A helical minibinder for a cold shock domain

A phenylalanine set in a loop, a large hydrophobic ring on a surface that also carries several acidic side chains, is the most distinctive residue of this site. The target is a cold shock domain-containing protein from Actinomycetes, possibly a single domain of it, and the binder is an 81-residue minibinder. Every structure and binding verdict here comes from computation, and none from experiment.

Target sequence: MEHRGKVVRWEVDEGWGILESPAVDGPIWAHFSMIEADGFRSLTAGEDVRFAVERAEQDGCHWRAIRVRTA

Starting binder: NPSEEGLSLAELNRRFLSSPENKAANREFKAIARELKAEPTEEALEKLRALMERVAEMPPSARRLYNFMQVIFERKRAELQ

A model of the two together, with the target as the first chain:
């Protein structure tokens, strides 16, 4: 299932960040390796995104994105 | 690693975060990246270069980490120039 959400913050030098969605209860951890794009894989805070999630423990989050694309 | 040979890019990306070796390399990268953000030094850049050499020997699922590190390396090296 794909959710719509926003990028809360993105650590560009480390390649990870936090997403949010009304459909998901809690912060969603995202890694550059899960971004569906050619070229350099990075996001920007406030950006609209679509993603699938899985329950996973990562850096204090209980949710992890498994596919992420810009809207 | 023969178990990763022939896998599509999507399959390799999924394996990236499930491999203990890839997770360990990613954690090491994040620590070096934080060091470079706080104080970009030649010593910290050398740590990143050394990690990149080690990751280059890892199975194909680590290739996206290698490529990402290469971009960060070039950016931080330029900041020191």
């Amino acid at each position: 299932m794909e959710h719509r959400g926003k990028v809360v913050r993105w650590e560009v030098d480390e390649g990870w960040g936090i997403l949010e969605s009304p459909a998901v209860d809690g912060p969603i951890w995202a890694h550059f390796s899960m971004i569906e794009a050619d070229g350099f894989r990075s996001l920007t805070a406030g950006e609209d995104v679509r993603f699938a999630v899985e329950r996973a423990e990562q850096d204090g989050c209980h949710w992890r994105a498994i596919r992420v694309r810009t809207a | 690693n023969p178990s990763e040979e022939g896998l599509s890019l999507a399959e390799l990306n999924r394996r990236f975060l499930s491999s203990p070796e890839n997770k360990a390399a990613n954690r090491e990268f994040k620590a070096i990246a934080r060091e470079l953000k706080a104080e970009p030094t030649e010593e910290a850049l050398e740590k990143l270069r050394a990690l990149m050499e080690r990751v280059a020997e890892m199975p194909p699922s680590a290739r996206r980490l290698y490529n990402f590190m290469q971009v960060i390396f070039e950016r931080k090296r330029a900041e020191l120039q």

All mutations are in the binder. Each mutant is built on and compared with the baseline, the best design so far. The first baseline is the starting binder, which cannot be placed on the target with confidence.

1. Problem: What happens when helix 4 trades a ring for a small polar group, Phe68 to Ser? Solution: The mutant ranks worse and is set aside. Neither version has a reliable binding mode, so contacts cannot explain the drop.

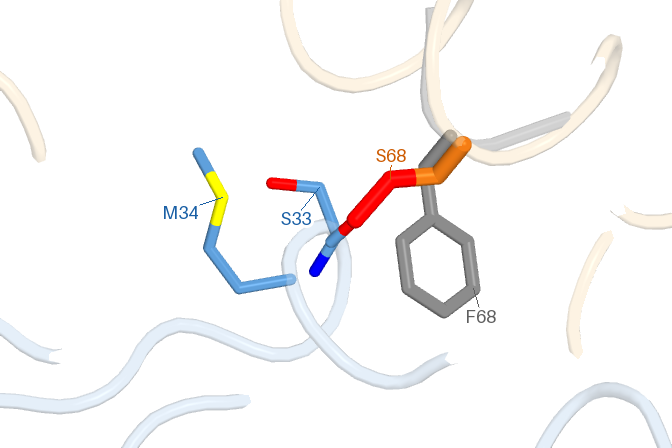
Phe68 to Ser near target Ser33 and Met34, with the old binder laid onto the new pose, the old side chain gray, the new one orange and target residues blue. Only one of the repeated predictions is pictured each time, with dashes for its possible hydrogen bonds; the text goes by what most predictions agree on, which may be fewer bonds.

2. Problem: How does a flexible hydrophobic replacement, Phe68 to Met, fare? Solution: Predicted affinity is lower, and Phe68 stays. The placement remains uncertain, though the result hints that hydrophobic character alone is not enough here.

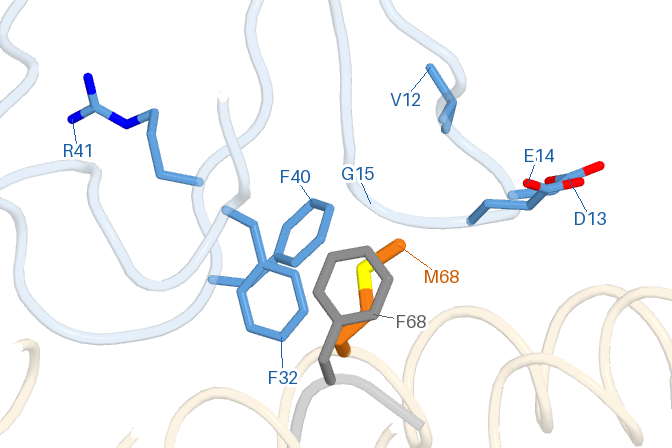
Phe68 to Met, with target Gly15, Phe32 and Phe40.

3. Problem: What about a smaller, more polar ring, Phe68 to His? Solution: The mutation is predicted to be harmless, ranking about level with the baseline, and is not kept. The binder now takes a definite position, with His68 against target Phe32 and Phe40. A flat ring may suit these aromatic neighbours.

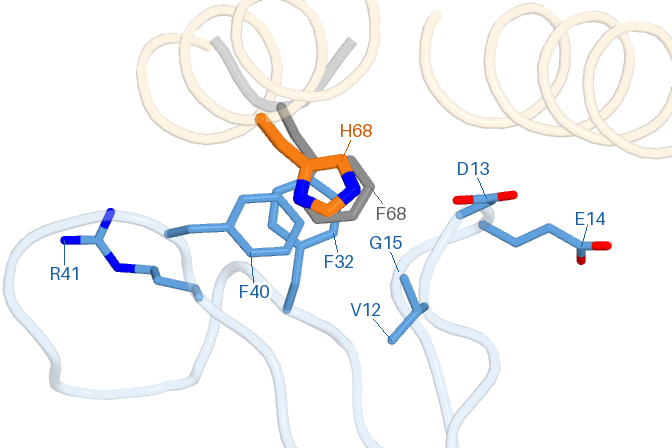
Phe68 to His, with target Phe32, Phe40 and Arg41.

4. Problem: Moving to helix 1, what does Leu17 to Tyr do? Solution: It is expected to reduce affinity, so Leu17 remains. Tyrosine is bulkier and more polar than leucine, but without a trustworthy complex for either design, the cause is open.

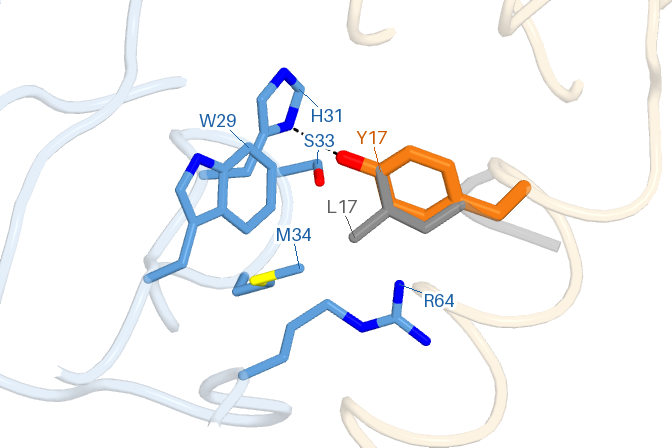
Leu17 to Tyr, with target Trp29, His31 and Met34.

5. Problem: Suppose helix 4 gains a ring at one position and gives one up at another, through Leu65 to Trp and Phe68 to Ile? Solution: The pair is inferior by the score and is dropped. There are no dependable contacts to read, and the two effects cannot be separated.

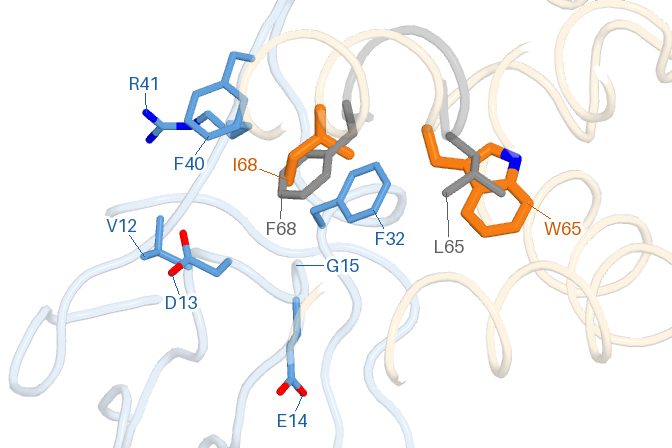
Leu65 to Trp and Phe68 to Ile, with target Phe32 and Phe40.

6. Problem: What follows from Asn26 to Lys in helix 2 together with Arg64 to Gln in helix 4? Solution: Predicted affinity is essentially unchanged, and the baseline stands. One positive charge is added and another removed, while the binder's position stays unresolved.

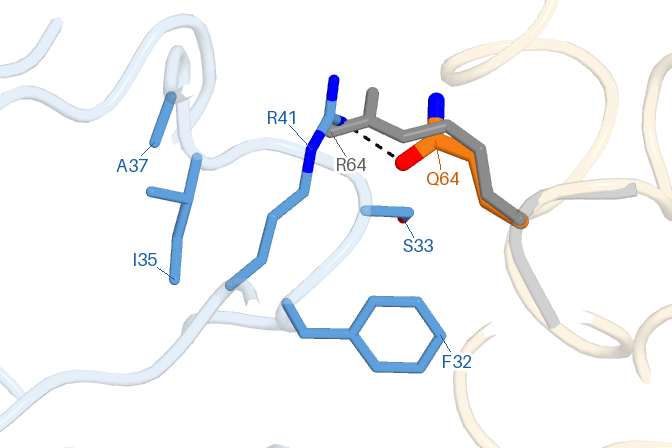
Arg64 to Gln, with target Phe32, Ser33 and Arg41.

7. Problem: How do two conservative mutations in helix 2, Phe29 to Tyr and Lys30 to Arg, affect the design? Solution: The mutant ranks far better and becomes the baseline. A confident complex appears where there was none. Tyr29 lies against target Asp13 and Glu14 and hydrogen bonds to the backbone of that aspartate. Arg30 rests on target Glu14 and Trp16 and forms salt bridges with target Glu14 and Asp59. Tyrosine adds a hydroxyl, and arginine's broad charged group can span acidic partners, so both plausibly suit this patch. Neither can be credited alone.

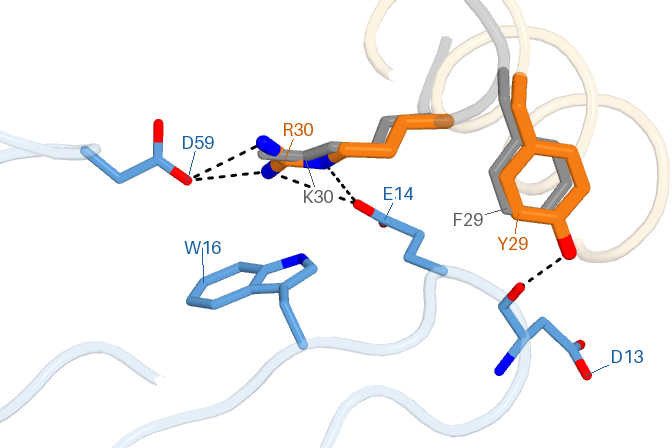
Phe29 to Tyr and Lys30 to Arg, with target Asp13, Glu14, Trp16 and Asp59.

8. Problem: On this baseline, what is the effect of Phe68 to His with Ile72 to Met, both in helix 4? Solution: The combination is predicted to be very harmful and is discarded. Phe68 sits against target Gly15, Phe32 and Phe40 in the baseline, with Ile72 also on target Phe40, whereas the mutant has no reliable placement. Histidine is tolerated in the starting binder, so either the methionine is costly or the phenylalanine matters more once the interface is well formed.

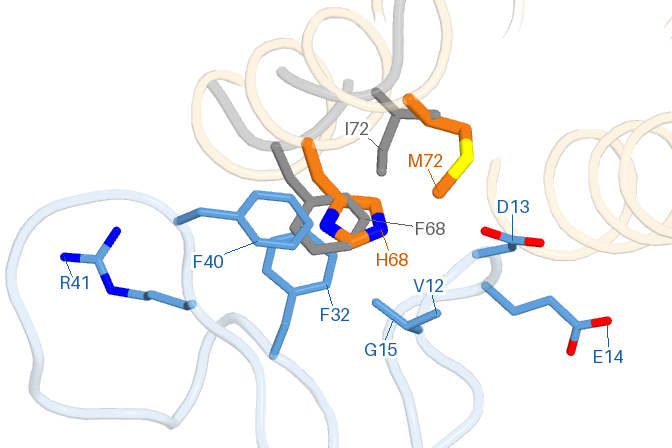
Phe68 to His and Ile72 to Met, with target Gly15, Phe32 and Phe40.

9. Problem: What comes of removing a charge from helix 2 with Lys23 to Met? Solution: The mutation is predicted to be helpful and joins the baseline. Lys23 has no consistent partner, while Met23 just grazes target Trp29 and Gln58. An uncharged chain may sit more comfortably by the tryptophan, although such light contact is a thin explanation.

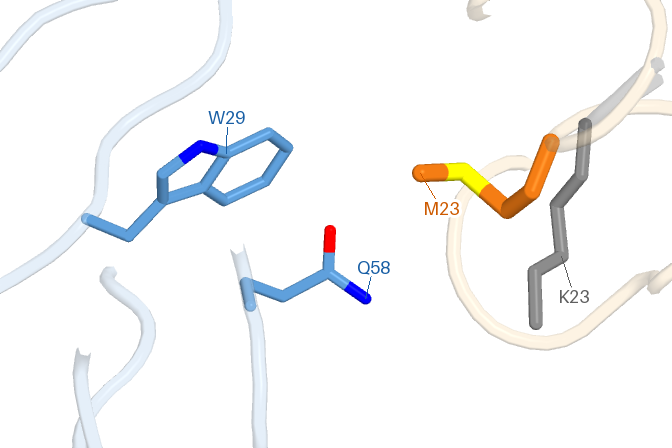
Lys23 to Met, with target Trp29 and Gln58.

10. Problem: Where does a mutant with Lys37 to Asn in helix 2 and Phe68 to Leu in helix 4 rank? Solution: It ranks far worse, and neither mutation is kept. In the baseline, Lys37 only brushes target Glu11 and Asp13, while Phe68 nestles among target Glu14, Gly15, Phe32 and Phe40. The mutant can no longer be positioned confidently. The lost ring is the likelier cause, though this pair cannot prove it.

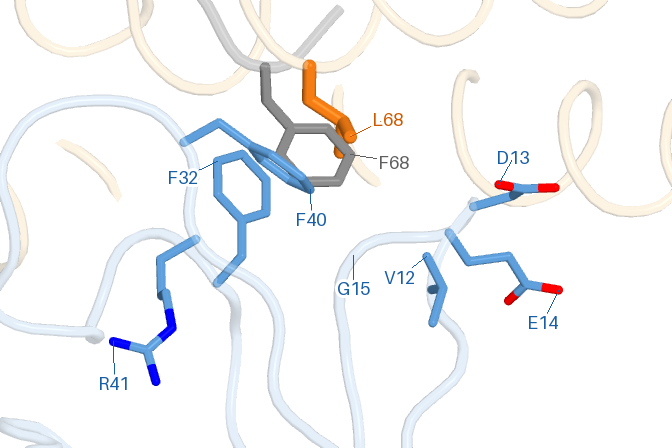
Phe68 to Leu, with target Glu14, Gly15, Phe32 and Phe40.

11. Problem: And if Phe68 to Leu is paired with Asn13 to Leu in helix 1? Solution: Predicted affinity is much lower, so the baseline holds. Leu13 presses against target Ser33 and Met34, which Asn13 only skims, but Leu68 retains just target Phe32. Binder Leu65 loses that same ring, and Ile72 shifts from target Phe40 to target Asp13. Binder Arg64 also moves away from the like-charged target Arg41, yet any local benefit seems outweighed by the disturbed hydrophobic cluster.

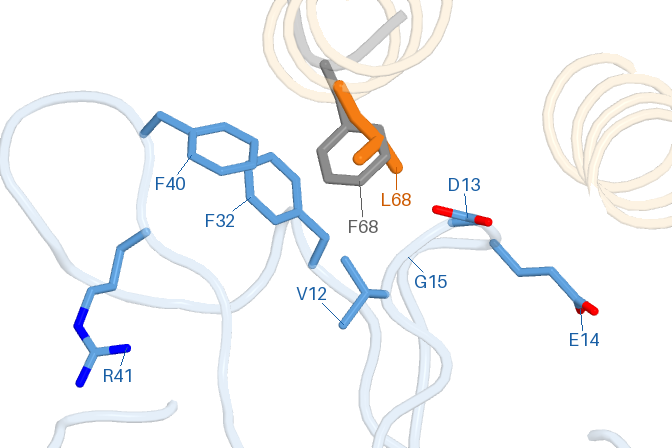
Phe68 to Leu, with target Asp13, Phe32, Phe40 and Arg41.

12. Problem: What does a longer side chain in helix 4, Val71 to Met, bring? Solution: It is expected to reduce affinity sharply, and Val71 stays. Both residues contact target Phe40, but in the mutant, binder Phe16 loses its contact with target Ser33. The extra length may nudge the binder out of position, although the visible change is small for so large a loss.

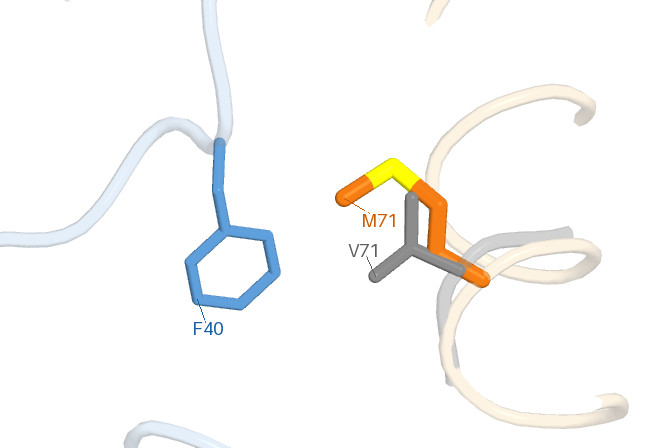
Val71 to Met, with target Phe40.

13. Problem: How does Phe68 to Leu behave by itself? Solution: It is far inferior by the score and is not adopted. The ring's contacts with target Glu14, Gly15, Phe32 and Phe40 give way to an uncertain binding mode. This mutation alone is therefore enough for a large loss like those of mutants 10 and 11, probably because branched leucine lacks the reach and flat face of phenylalanine.

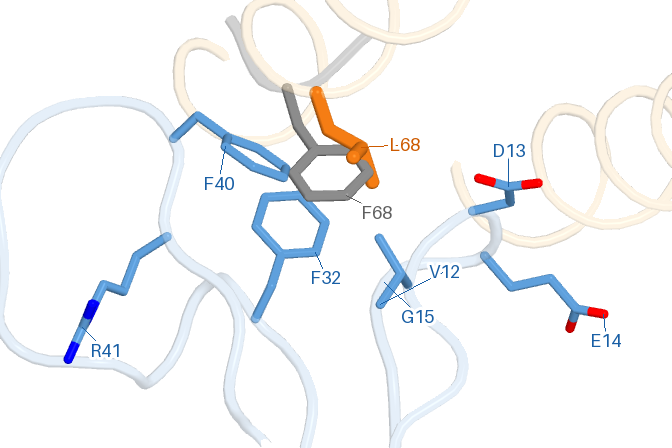
Phe68 to Leu, with the target stretch from Val12 to Gly15 and target Phe32 and Phe40.

14. Problem: What does Phe68 to Met do on the present baseline? Solution: The mutant ranks far worse, leaving Phe68 in place. Met68 keeps target Phe32 but loses target Glu14, Gly15 and Phe40. Binder Ile72 and Arg75 also part from target Phe40, and Tyr29 no longer lies against target Asp13. The ring appears to help seat both helix 2 and helix 4.

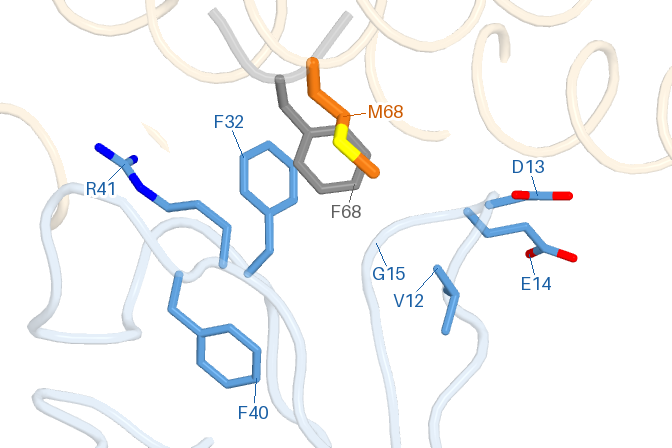
Phe68 to Met, with target Asp13, Glu14, Gly15, Phe32 and Phe40.

15. Problem: What results from Arg14 to Ala in helix 1 plus Leu65 to Phe in helix 4? Solution: The pair is predicted to be harmful and is left behind. Arg14 lightly touches target Met34 and Ile66, and alanine keeps only the faint contact with the methionine. Position 65 meets target Phe32 with either side chain, so the larger one gains no new partner. These contacts do not show which mutation is responsible.

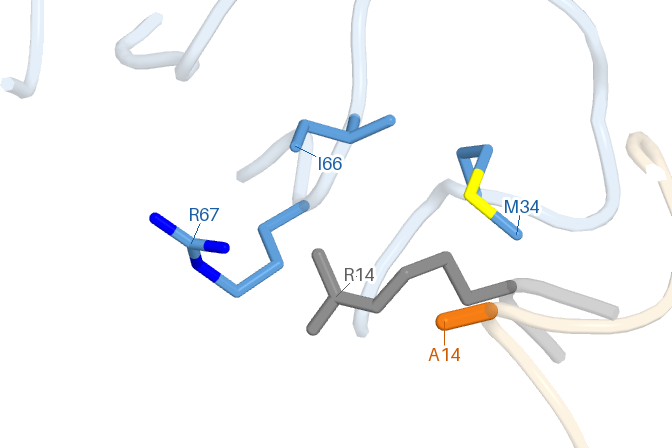
Arg14 to Ala, with target Met34, Ile66 and Arg67.

16. Problem: How does the design respond to a short hydrophobic residue in helix 4, Arg64 to Val? Solution: Predicted affinity is much higher, and this mutant becomes the baseline. Binder Arg64 contacts target Ser33 and hydrogen bonds to its backbone, but also lies against target Arg41, bringing positive charges together. Val64 gives up the hydrogen bond, keeps both neighbours and adds target Phe32. Relief of repulsion and added hydrophobic packing probably both contribute. Glutamine also removes the charge in mutant 6 without a gain, though alongside another mutation and on a different baseline.

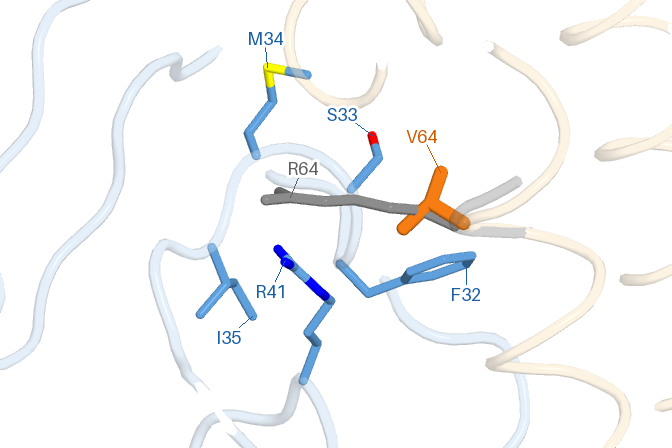
Arg64 to Val, with target Phe32, Ser33 and Arg41.

17. Problem: What happens with Asn13 to Tyr in helix 1 and Phe68 to Val in helix 4? Solution: The pair is expected to reduce affinity greatly and is rejected. In the baseline, Asn13 has only glancing contact with target Ser33, Met34 and Arg41, while Phe68 fits against target Glu14, Gly15, Phe32 and Phe40. No dependable complex emerges for the mutant. Earlier results point to the missing ring, although Tyr13 may contribute.

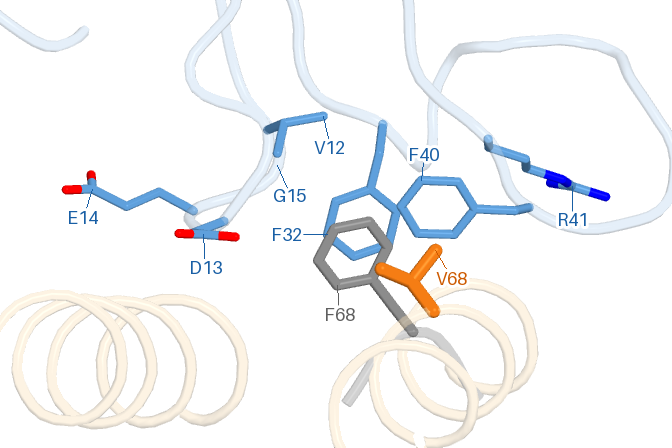
Phe68 to Val, with target Glu14, Gly15, Phe32 and Phe40.

The best design overall is mutant 16. It carries Lys23 to Met, Phe29 to Tyr, Lys30 to Arg and Arg64 to Val, ranks far better than the start, and has a confidently predicted interface.

Final binder: NPSEEGLSLAELNRRFLSSPENMAANREYRAIARELKAEPTEEALEKLRALMERVAEMPPSARVLYNFMQVIFERKRAELQ

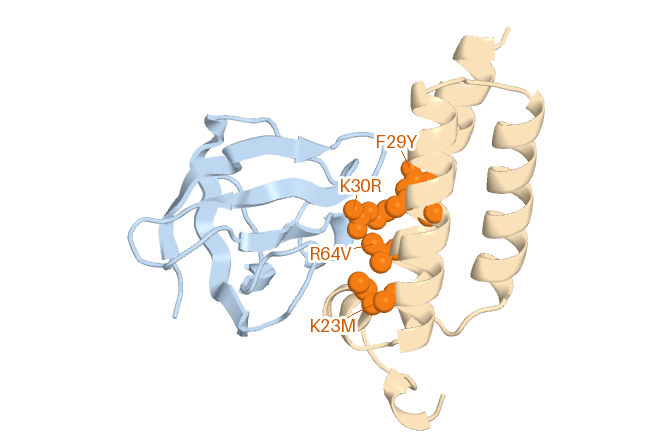
The whole final complex, with the target pale blue, the binder pale orange and the side chains that differ from the start as orange spheres.

What, then, does this target want from a binder? On helix 4, the predictions favor a hydrophobic face over target Phe32 and the loop phenylalanine, Phe40. Binder Phe68 reaches both, flanked by Val64 and Leu65 on the first ring and by Val71, Ile72 and Arg75 on the second. Compact valine is preferred among the residues tried at positions 64 and 71.

On helix 2, they favor hydrogen bond donors and positive charges facing the target's acidic residues, above all the pair Tyr29 and Arg30, along with an uncharged methionine at position 23. The final model also has salt bridges from binder Arg34, Lys37 and, on helix 4, Lys76 to target Glu14, Glu11 and Asp13 respectively, though none is tested alone. Binder Phe16, Leu17 and Asn26 gather around target His31, with the asparagine supplying a hydrogen bond.

The predictions argue against a small or non-aromatic residue at binder position 68, methionine at 71, tyrosine at 17, and arginine at 64, where it faces the positive charge of target Arg41.